# Reshaping a nanobody against a MoaD/ThiS family protein

The target is a MoaD/ThiS family protein from Paenibacillaceae: MRIEASVPGLLTDCTGGRAKFPLEADTLREALDRMFSDYPLLKRHVYNENGEVRKHVLLCYNKDNIDWLDDLDIPLRPGDKLFVMQLVSGG

The starting nanobody, numbered sequentially along its chain, is: QVQLQESGGGLVQPGGSLRLSCSASGSISDIDTMGWYRQALGKQRELVANIDSSGRAKYIDSVKGRFTISRDNAKNMVYLQMNSLKPEDTAVYFCNALEFDIGGQNYVYMYWGQGTQVTVSS

Modelled complex:
Amino acid sequence: MRIEASVPGLLTDCTGGRAKFPLEADTLREALDRMFSDYPLLKRHVYNENGEVRKHVLLCYNKDNIDWLDDLDIPLRPGDKLFVMQLVSGG
Amino acid sequence: QVQLQESGGGLVQPGGSLRLSCSASGSISDIDTMGWYRQALGKQRELVANIDSSGRAKYIDSVKGRFTISRDNAKNMVYLQMNSLKPEDTAVYFCNALEFDIGGQNYVYMYWGQGTQVTVSS
Repeated sequence: MRIEASVPGLLTDCTGGRAKFPLEADTLREALDRMFSDYPLLKRHVYNENGEVRKHVLLCYNKDNIDWLDDLDIPLRPGDKLFVMQLVSGG
Repeated sequence: QVQLQESGGGLVQPGGSLRLSCSASGSISDIDTMGWYRQALGKQRELVANIDSSGRAKYIDSVKGRFTISRDNAKNMVYLQMNSLKPEDTAVYFCNALEFDIGGQNYVYMYWGQGTQVTVSS
């Protein structure tokens, strides 16, 4: 299944200058693994040295923060999107 | 900009109930996720529950079956019904809202209320 992934503008240097790019995967877990295998510099910005997602980063499958999903082996559907999101203060 | 204000905190006996309310005001059109966090004295702030604009809710394990989050989009309100309260639920409870800039710069804007104290003790 081909889906679109995207990153914040500040991280495009980690993804070959591309803010949006395709991923070929069958599940959300596979998509995440593929993205970070393809872009090791992106992985460094998303995960700390202990393998945890950094406090200022959210990974979203469509509109769902993946930290709250029960299982990442979710089958992908046409039009699904994966977002690397950067948390900022609103006020 | 979004402004959040909590109410409904207080002192309650173990086994008691409280209902927290949070009103959202300002530029609210892009708020997708609202939720509640709590911070006990000397501890890090932890997520308690969130709810998306369609009403799907998720909870941490320690509150499942006891707490219920709900949302009234017409009134720009989010609620946390807390039943069967335990002393370990004692904390300052913060309302939280996330505004997603999906497809733009991929920022998540996080807004916080000032907090309301919940104290569960004999």

All structures here are computed, and every outcome is a prediction drawn from the modelled interface rather than a measurement.

## Arginine 56 to asparagine

What happens when the binder's arginine 56, in CDR2, becomes asparagine? The predicted effect is negative. Arginine forms a salt bridge with the target's Asp64, which a short, neutral amide cannot reproduce. The candidate's pose is too uncertain to assign new contacts, and the starting design remains the current lead.

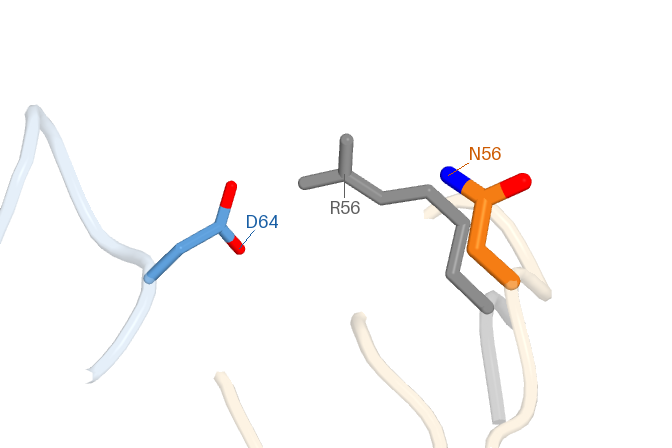
Arginine 56 to asparagine near Asp64, with the old side chain gray, the new one orange and the target blue. Only one of the repeated predictions is pictured each time, with dashes for its possible hydrogen bonds; the description keeps to bonds found in a majority of the models.

## Tyrosine 59 to phenylalanine, phenylalanine 100 to valine, valine 108 to leucine, tyrosine 111 to phenylalanine

What do these substitutions, one in CDR2 and three in CDR3, do together? Predicted binding is essentially unchanged, so none is kept. The binder's Leu108 adds contact with the target's Leu58 and Gln86, but Val100 gives up Cys60 and Phe111 gives up Gly90. Position 59 stays off the interface. Elsewhere, the binder's Asp32 gains a hydrogen bond to the target's Asn65, while its Met110 loses a backbone bond to Val88. Gains and losses may cancel.

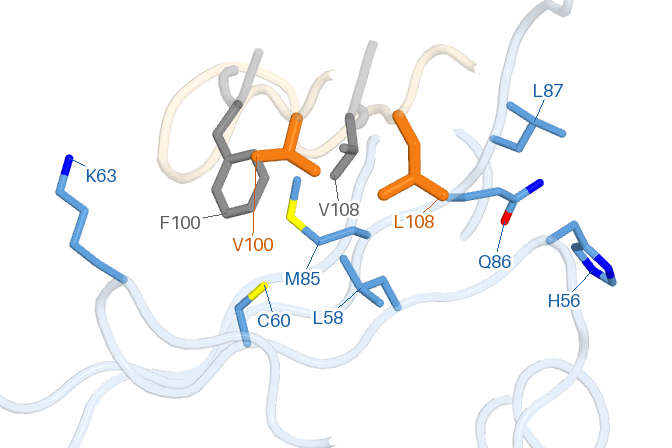
Valine 108 to leucine and phenylalanine 100 to valine, near the target's Leu58, Cys60, Met85 and Leu87.

## Isoleucine 102 to phenylalanine

How does phenylalanine fare in place of CDR3's isoleucine 102? It is predicted to boost binding greatly. Isoleucine rests against the target's Lys63, Phe83 and Met85, and the ring keeps these neighbours while also reaching Cys60. A broad aromatic face probably covers this largely hydrophobic patch more fully. This candidate becomes the current lead.

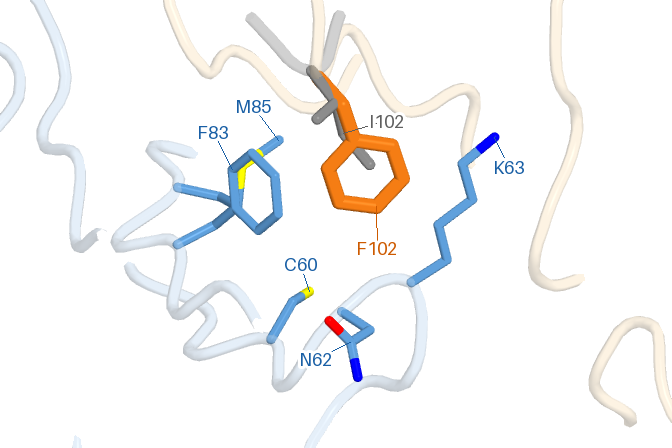
Isoleucine 102 to phenylalanine among the target's Cys60, Lys63, Phe83 and Met85.

## Phenylalanine 100 to glycine

What if CDR3's phenylalanine 100 becomes glycine? The predicted effect is neutral, and phenylalanine stays. Its ring lies against the target's Leu58, Cys60 and Met85, whereas glycine only grazes Met85. The contacts do not explain why this loss costs so little.

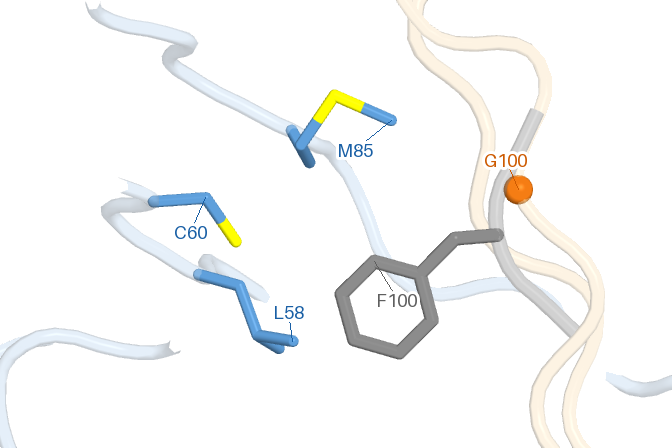
Phenylalanine 100 to glycine beside the target's Leu58, Cys60 and Met85.

## Arginine 56 to tyrosine

What does tyrosine do in place of the binder's arginine 56? It is predicted to diminish binding and is discarded. In the current lead, arginine both pairs with the target's Asp64 and leans on Trp68. Tyrosine makes no lasting contact, so its ring apparently replaces neither interaction.

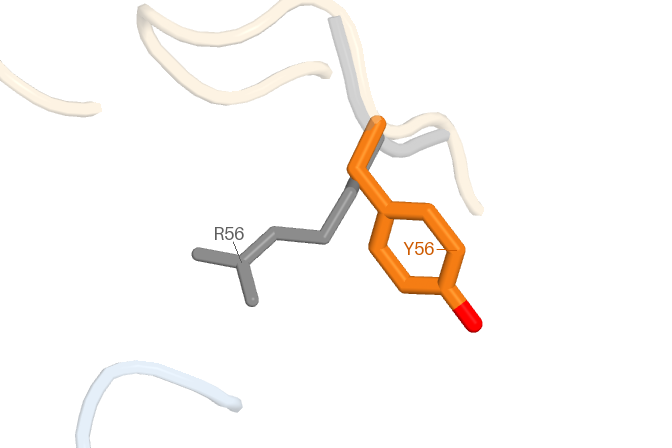
Arginine 56 to tyrosine, with the old binder overlaid on the new pose and no target residue near enough to draw.

## Asparagine 106 to aspartate

How does CDR3 respond when asparagine 106 becomes aspartate? The predicted effect is negative, so asparagine remains. Both residues hydrogen-bond to the target's Ser6, sit against Val7, Pro8 and Met85, and pair backbones with Gln86. Aspartate, however, cannot donate a side-chain hydrogen bond, and the link to the backbone of Val84 disappears. Placing a charge among these nonpolar neighbours may also be costly.

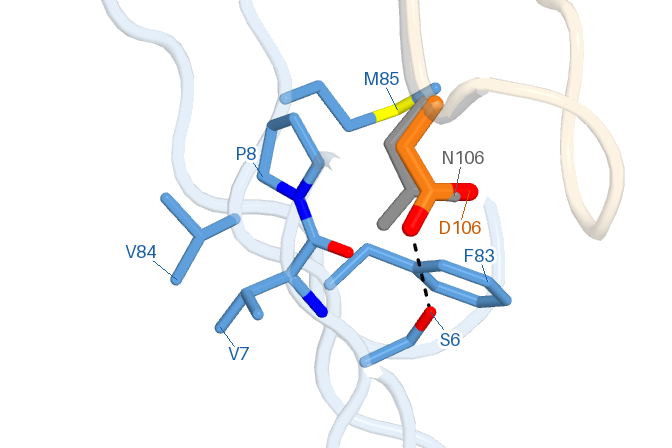
Asparagine 106 to aspartate near the target's Ser6, Pro8, Val84 and Met85.

## Aspartate 30 to serine, alanine 57 to leucine, leucine 98 to isoleucine, tyrosine 109 to threonine

What comes of these substitutions across all three binding loops? Together they are predicted to diminish binding, and all are dropped. The binder's Thr109 keeps the target's Val88 but loses Gly90, which the longer tyrosine reaches. Positions 57 and 98 lose faint contacts with the target's Trp68 and Leu87, respectively, and position 30 touches nothing consistently either way. The binder's Val108 gains the target's Leu58, apparently too little to compensate. No single substitution can be blamed.

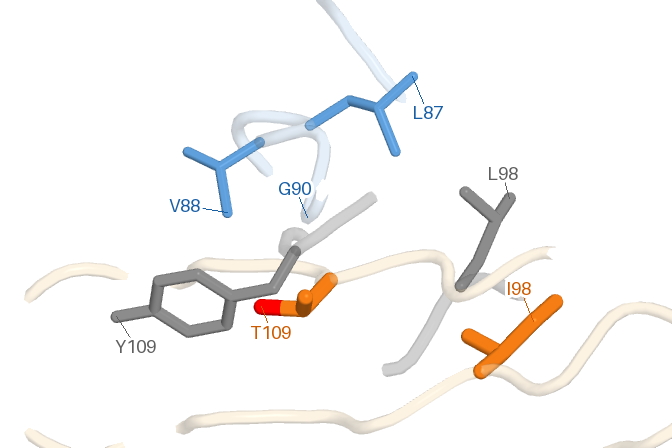
Tyrosine 109 to threonine and leucine 98 to isoleucine, near the target's Leu87, Val88 and Gly90.

## Threonine 33 to glutamate

What follows from changing threonine 33, in CDR1, to glutamate? The predicted effect is positive. Threonine merely brushes the target's Trp68, while glutamate lies against it and hydrogen-bonds to both Trp68 and Asn65. Its carboxylate is a natural acceptor for their indole and amide NH groups. The binder's Phe100 also gains contact with Asn65, and this candidate takes over as the current lead.

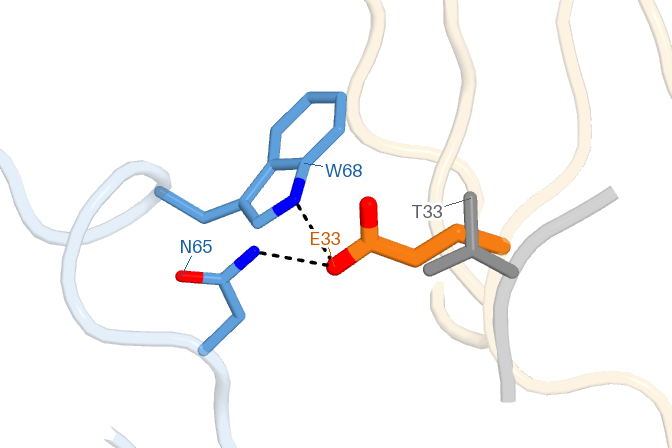
Threonine 33 to glutamate beside the target's Asn65 and Trp68.

## Glutamate 33 to aspartate

And if the binder's glutamate 33 becomes aspartate? This is predicted to diminish binding, so glutamate stays. The contacts with the target's Asn65 and Trp68 vanish, as does the one between the binder's Phe100 and Asn65. The charge is the same but the chain is one carbon shorter, which suggests that reach matters.

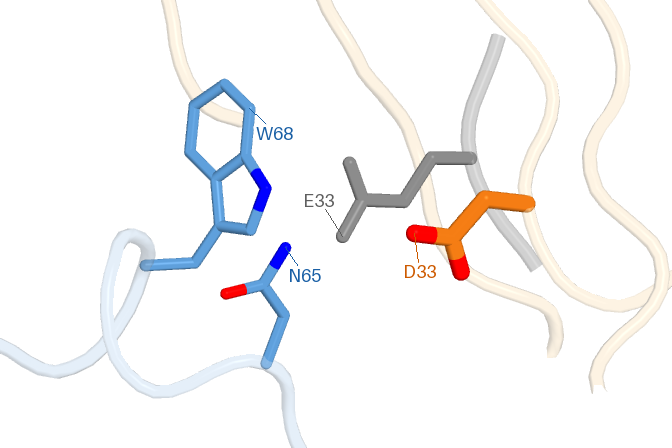
Glutamate 33 to aspartate beside the target's Asn65 and Trp68.

## Arginine 56 to leucine

How does leucine compare with arginine at the binder's position 56? The predicted effect is strongly negative, and arginine is retained. By now it touches the target's Trp68 without the Asp64 salt bridge. Leucine holds no contact, and the binder's Asp52 and Phe100 also lose Trp68 and Asn65, respectively. The disturbance seems to spread beyond the substituted residue.

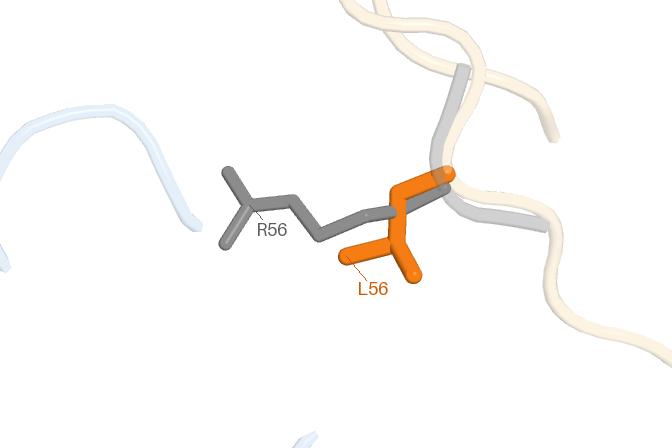
Arginine 56 to leucine, with the old binder overlaid on the new pose and no target residue within drawing range.

## Methionine 110 to glutamate

What happens when methionine 110, late in CDR3, becomes glutamate? The substitution is predicted to boost binding and joins the current lead. Backbone hydrogen bonds to the target's Val88 and Gly90 persist, while methionine's contact with Leu87 is lost. Nothing in these contacts accounts for the gain, though they suggest this position works mainly through its backbone.

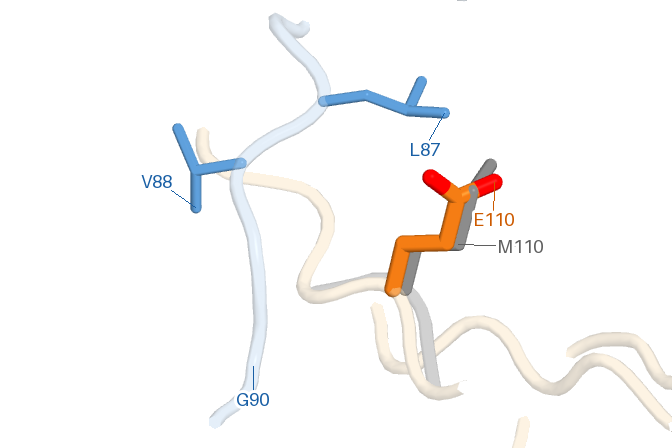
Methionine 110 to glutamate near the target's Leu87, Val88 and Gly90.

## Phenylalanine 100 to tryptophan

Where does tryptophan in place of the binder's phenylalanine 100 leave the design? The predicted effect is negative, and the current lead stands. Tryptophan keeps the target's Cys60 and Asn65 but loses Leu58. Since glycine was tolerated earlier, awkward bulk is a likelier cause than the lost contact alone.

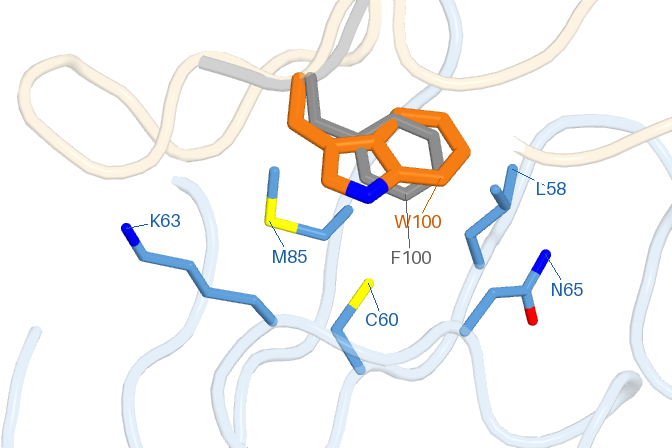
Phenylalanine 100 to tryptophan near the target's Leu58, Cys60 and Asn65.

## Isoleucine 51 to leucine, leucine 98 to tyrosine, glutamine 105 to methionine, asparagine 106 to valine

How does this mix of CDR2 and CDR3 substitutions fare? It is predicted to diminish binding sharply and is set aside. The binder's Val106 keeps the backbone pairing with the target's Gln86 but loses asparagine's hydrogen bonds to Ser6 and Val84. Its Leu51 and Met105 lose light contacts with the target's Trp68 and Gly9, respectively, while its Tyr98 settles more firmly on Leu87. The missing hydrogen bonds may contribute, but the substitutions' effects cannot be separated.

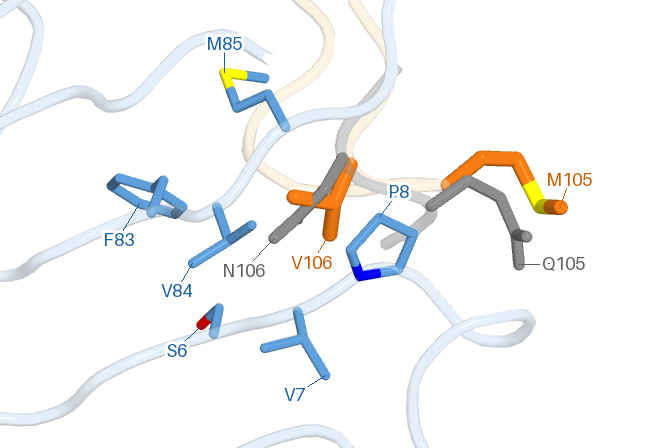
Asparagine 106 to valine and glutamine 105 to methionine, near the target's Ser6, Pro8 and Val84.

## Glutamate 99 to isoleucine, phenylalanine 100 to tyrosine, asparagine 106 to proline, tyrosine 107 to leucine

What about these substitutions, all within CDR3? Their predicted effect is positive, and all enter the current lead. The binder's Pro106 also forgoes asparagine's side-chain hydrogen bonds, but nestles among the target's Ser6, Val7, Pro8, Phe83, Val84 and Met85 while keeping the backbone bond to Gln86. Its Gln105 gains a hydrogen bond to the backbone of the target's Gly9.

On the binder, Tyr100 keeps phenylalanine's partners, Leu107 loosens its hold on the target's Val88, and position 99 stays clear of the target. Proline's snug fit and rigidity may help, but the credit belongs to the set.

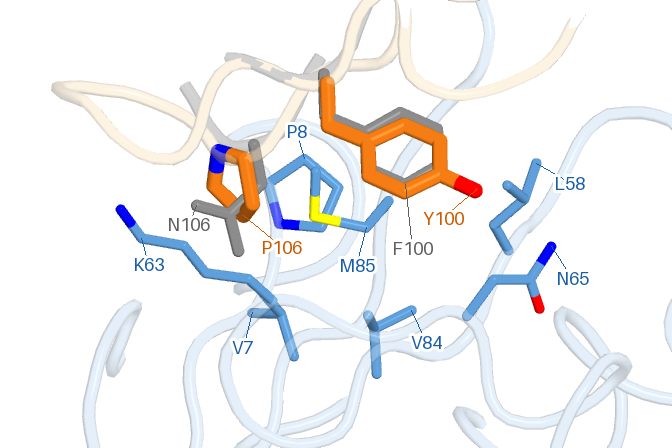
Asparagine 106 to proline and phenylalanine 100 to tyrosine, near the target's Pro8, Leu58, Asn65 and Met85.

## Isoleucine 51 to proline

What does proline do in place of CDR2's isoleucine 51? The predicted effect is strongly negative, so isoleucine stays. Either residue only skims the target's Trp68, but with proline the binder's Arg56 lets go of Trp68 and its Lys58 loses a salt bridge to the target's Asp67. Proline restricts the backbone and lacks an amide hydrogen, so it probably distorts the support for these residues.

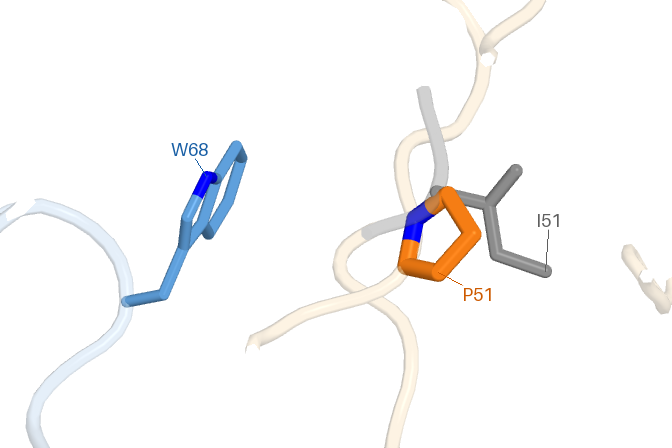
Isoleucine 51 to proline near the target's Trp68.

## Arginine 56 to asparagine in the current lead

What does arginine 56 to asparagine do in this much-altered binder? Predicted binding hardly moves, and arginine is kept. Asparagine still rests on the target's Trp68, though it loses arginine's hydrogen bond to that residue's backbone. Unlike in the starting design, there is no Asp64 salt bridge to lose, and the binder's Glu33 now helps hold Trp68. That may explain the new tolerance.

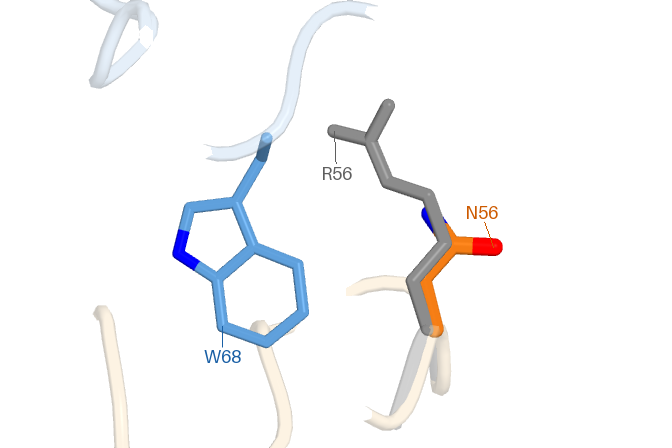
Arginine 56 to asparagine beside the target's Trp68.

## Asparagine 50 to aspartate

What if CDR2's asparagine 50 becomes aspartate? The predicted effect is neutral, and the current lead is unchanged. Both residues lie against the target's Trp68, so their similar shape seems to matter more than charge.

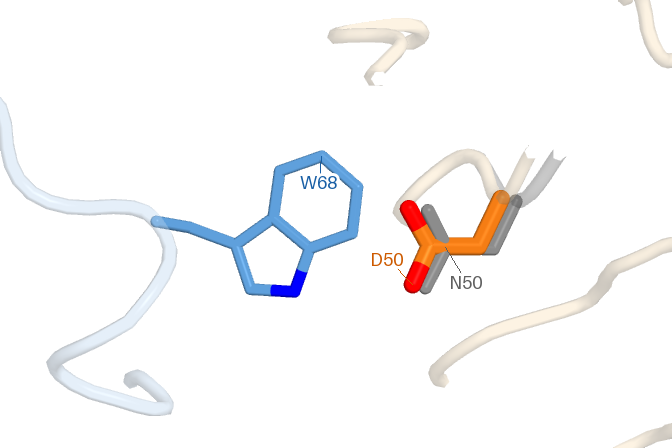
Asparagine 50 to aspartate beside the target's Trp68.

## What the target wants

The best design overall carries Glu33, Ile99, Tyr100, Phe102, Pro106, Leu107 and Glu110. It has a confidently modelled interface and is predicted to bind far better than the start.

Its sequence is: QVQLQESGGGLVQPGGSLRLSCSASGSISDIDEMGWYRQALGKQRELVANIDSSGRAKYIDSVKGRFTISRDNAKNMVYLQMNSLKPEDTAVYFCNALIYDFGGQPLVYEYWGQGTQVTVSS

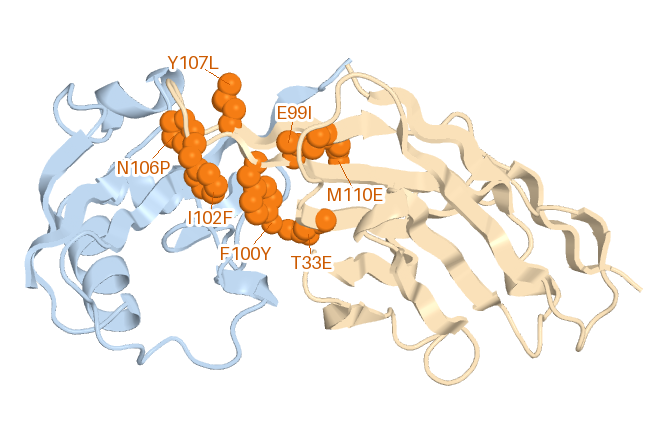
The final complex, with the target pale blue, the binder pale orange and side chains that differ from the start as orange spheres.

The predictions favor a CDR3 whose positions 106, 108 and 110 pair backbones with the target's Gln86, Val88 and Gly90. They favor phenylalanine at binder position 102, covering the target's Cys60, Lys63, Phe83 and Met85. Binder position 106 suits hydrogen-bonding asparagine or, with its accompanying substitutions, close-fitting proline. Position 110 does better with glutamate than methionine, while position 100 tolerates a range of sizes.

Around the target's Trp68, the predictions favor glutamate at binder position 33, long enough to reach Asn65 too. CDR2 completes this patch, with Lys58 pairing with the target's Asp67 and arginine the most dependable choice at 56. On the binder, they argue against aspartate at 33 or 106, tryptophan at 100, leucine or tyrosine at 56, and proline at 51.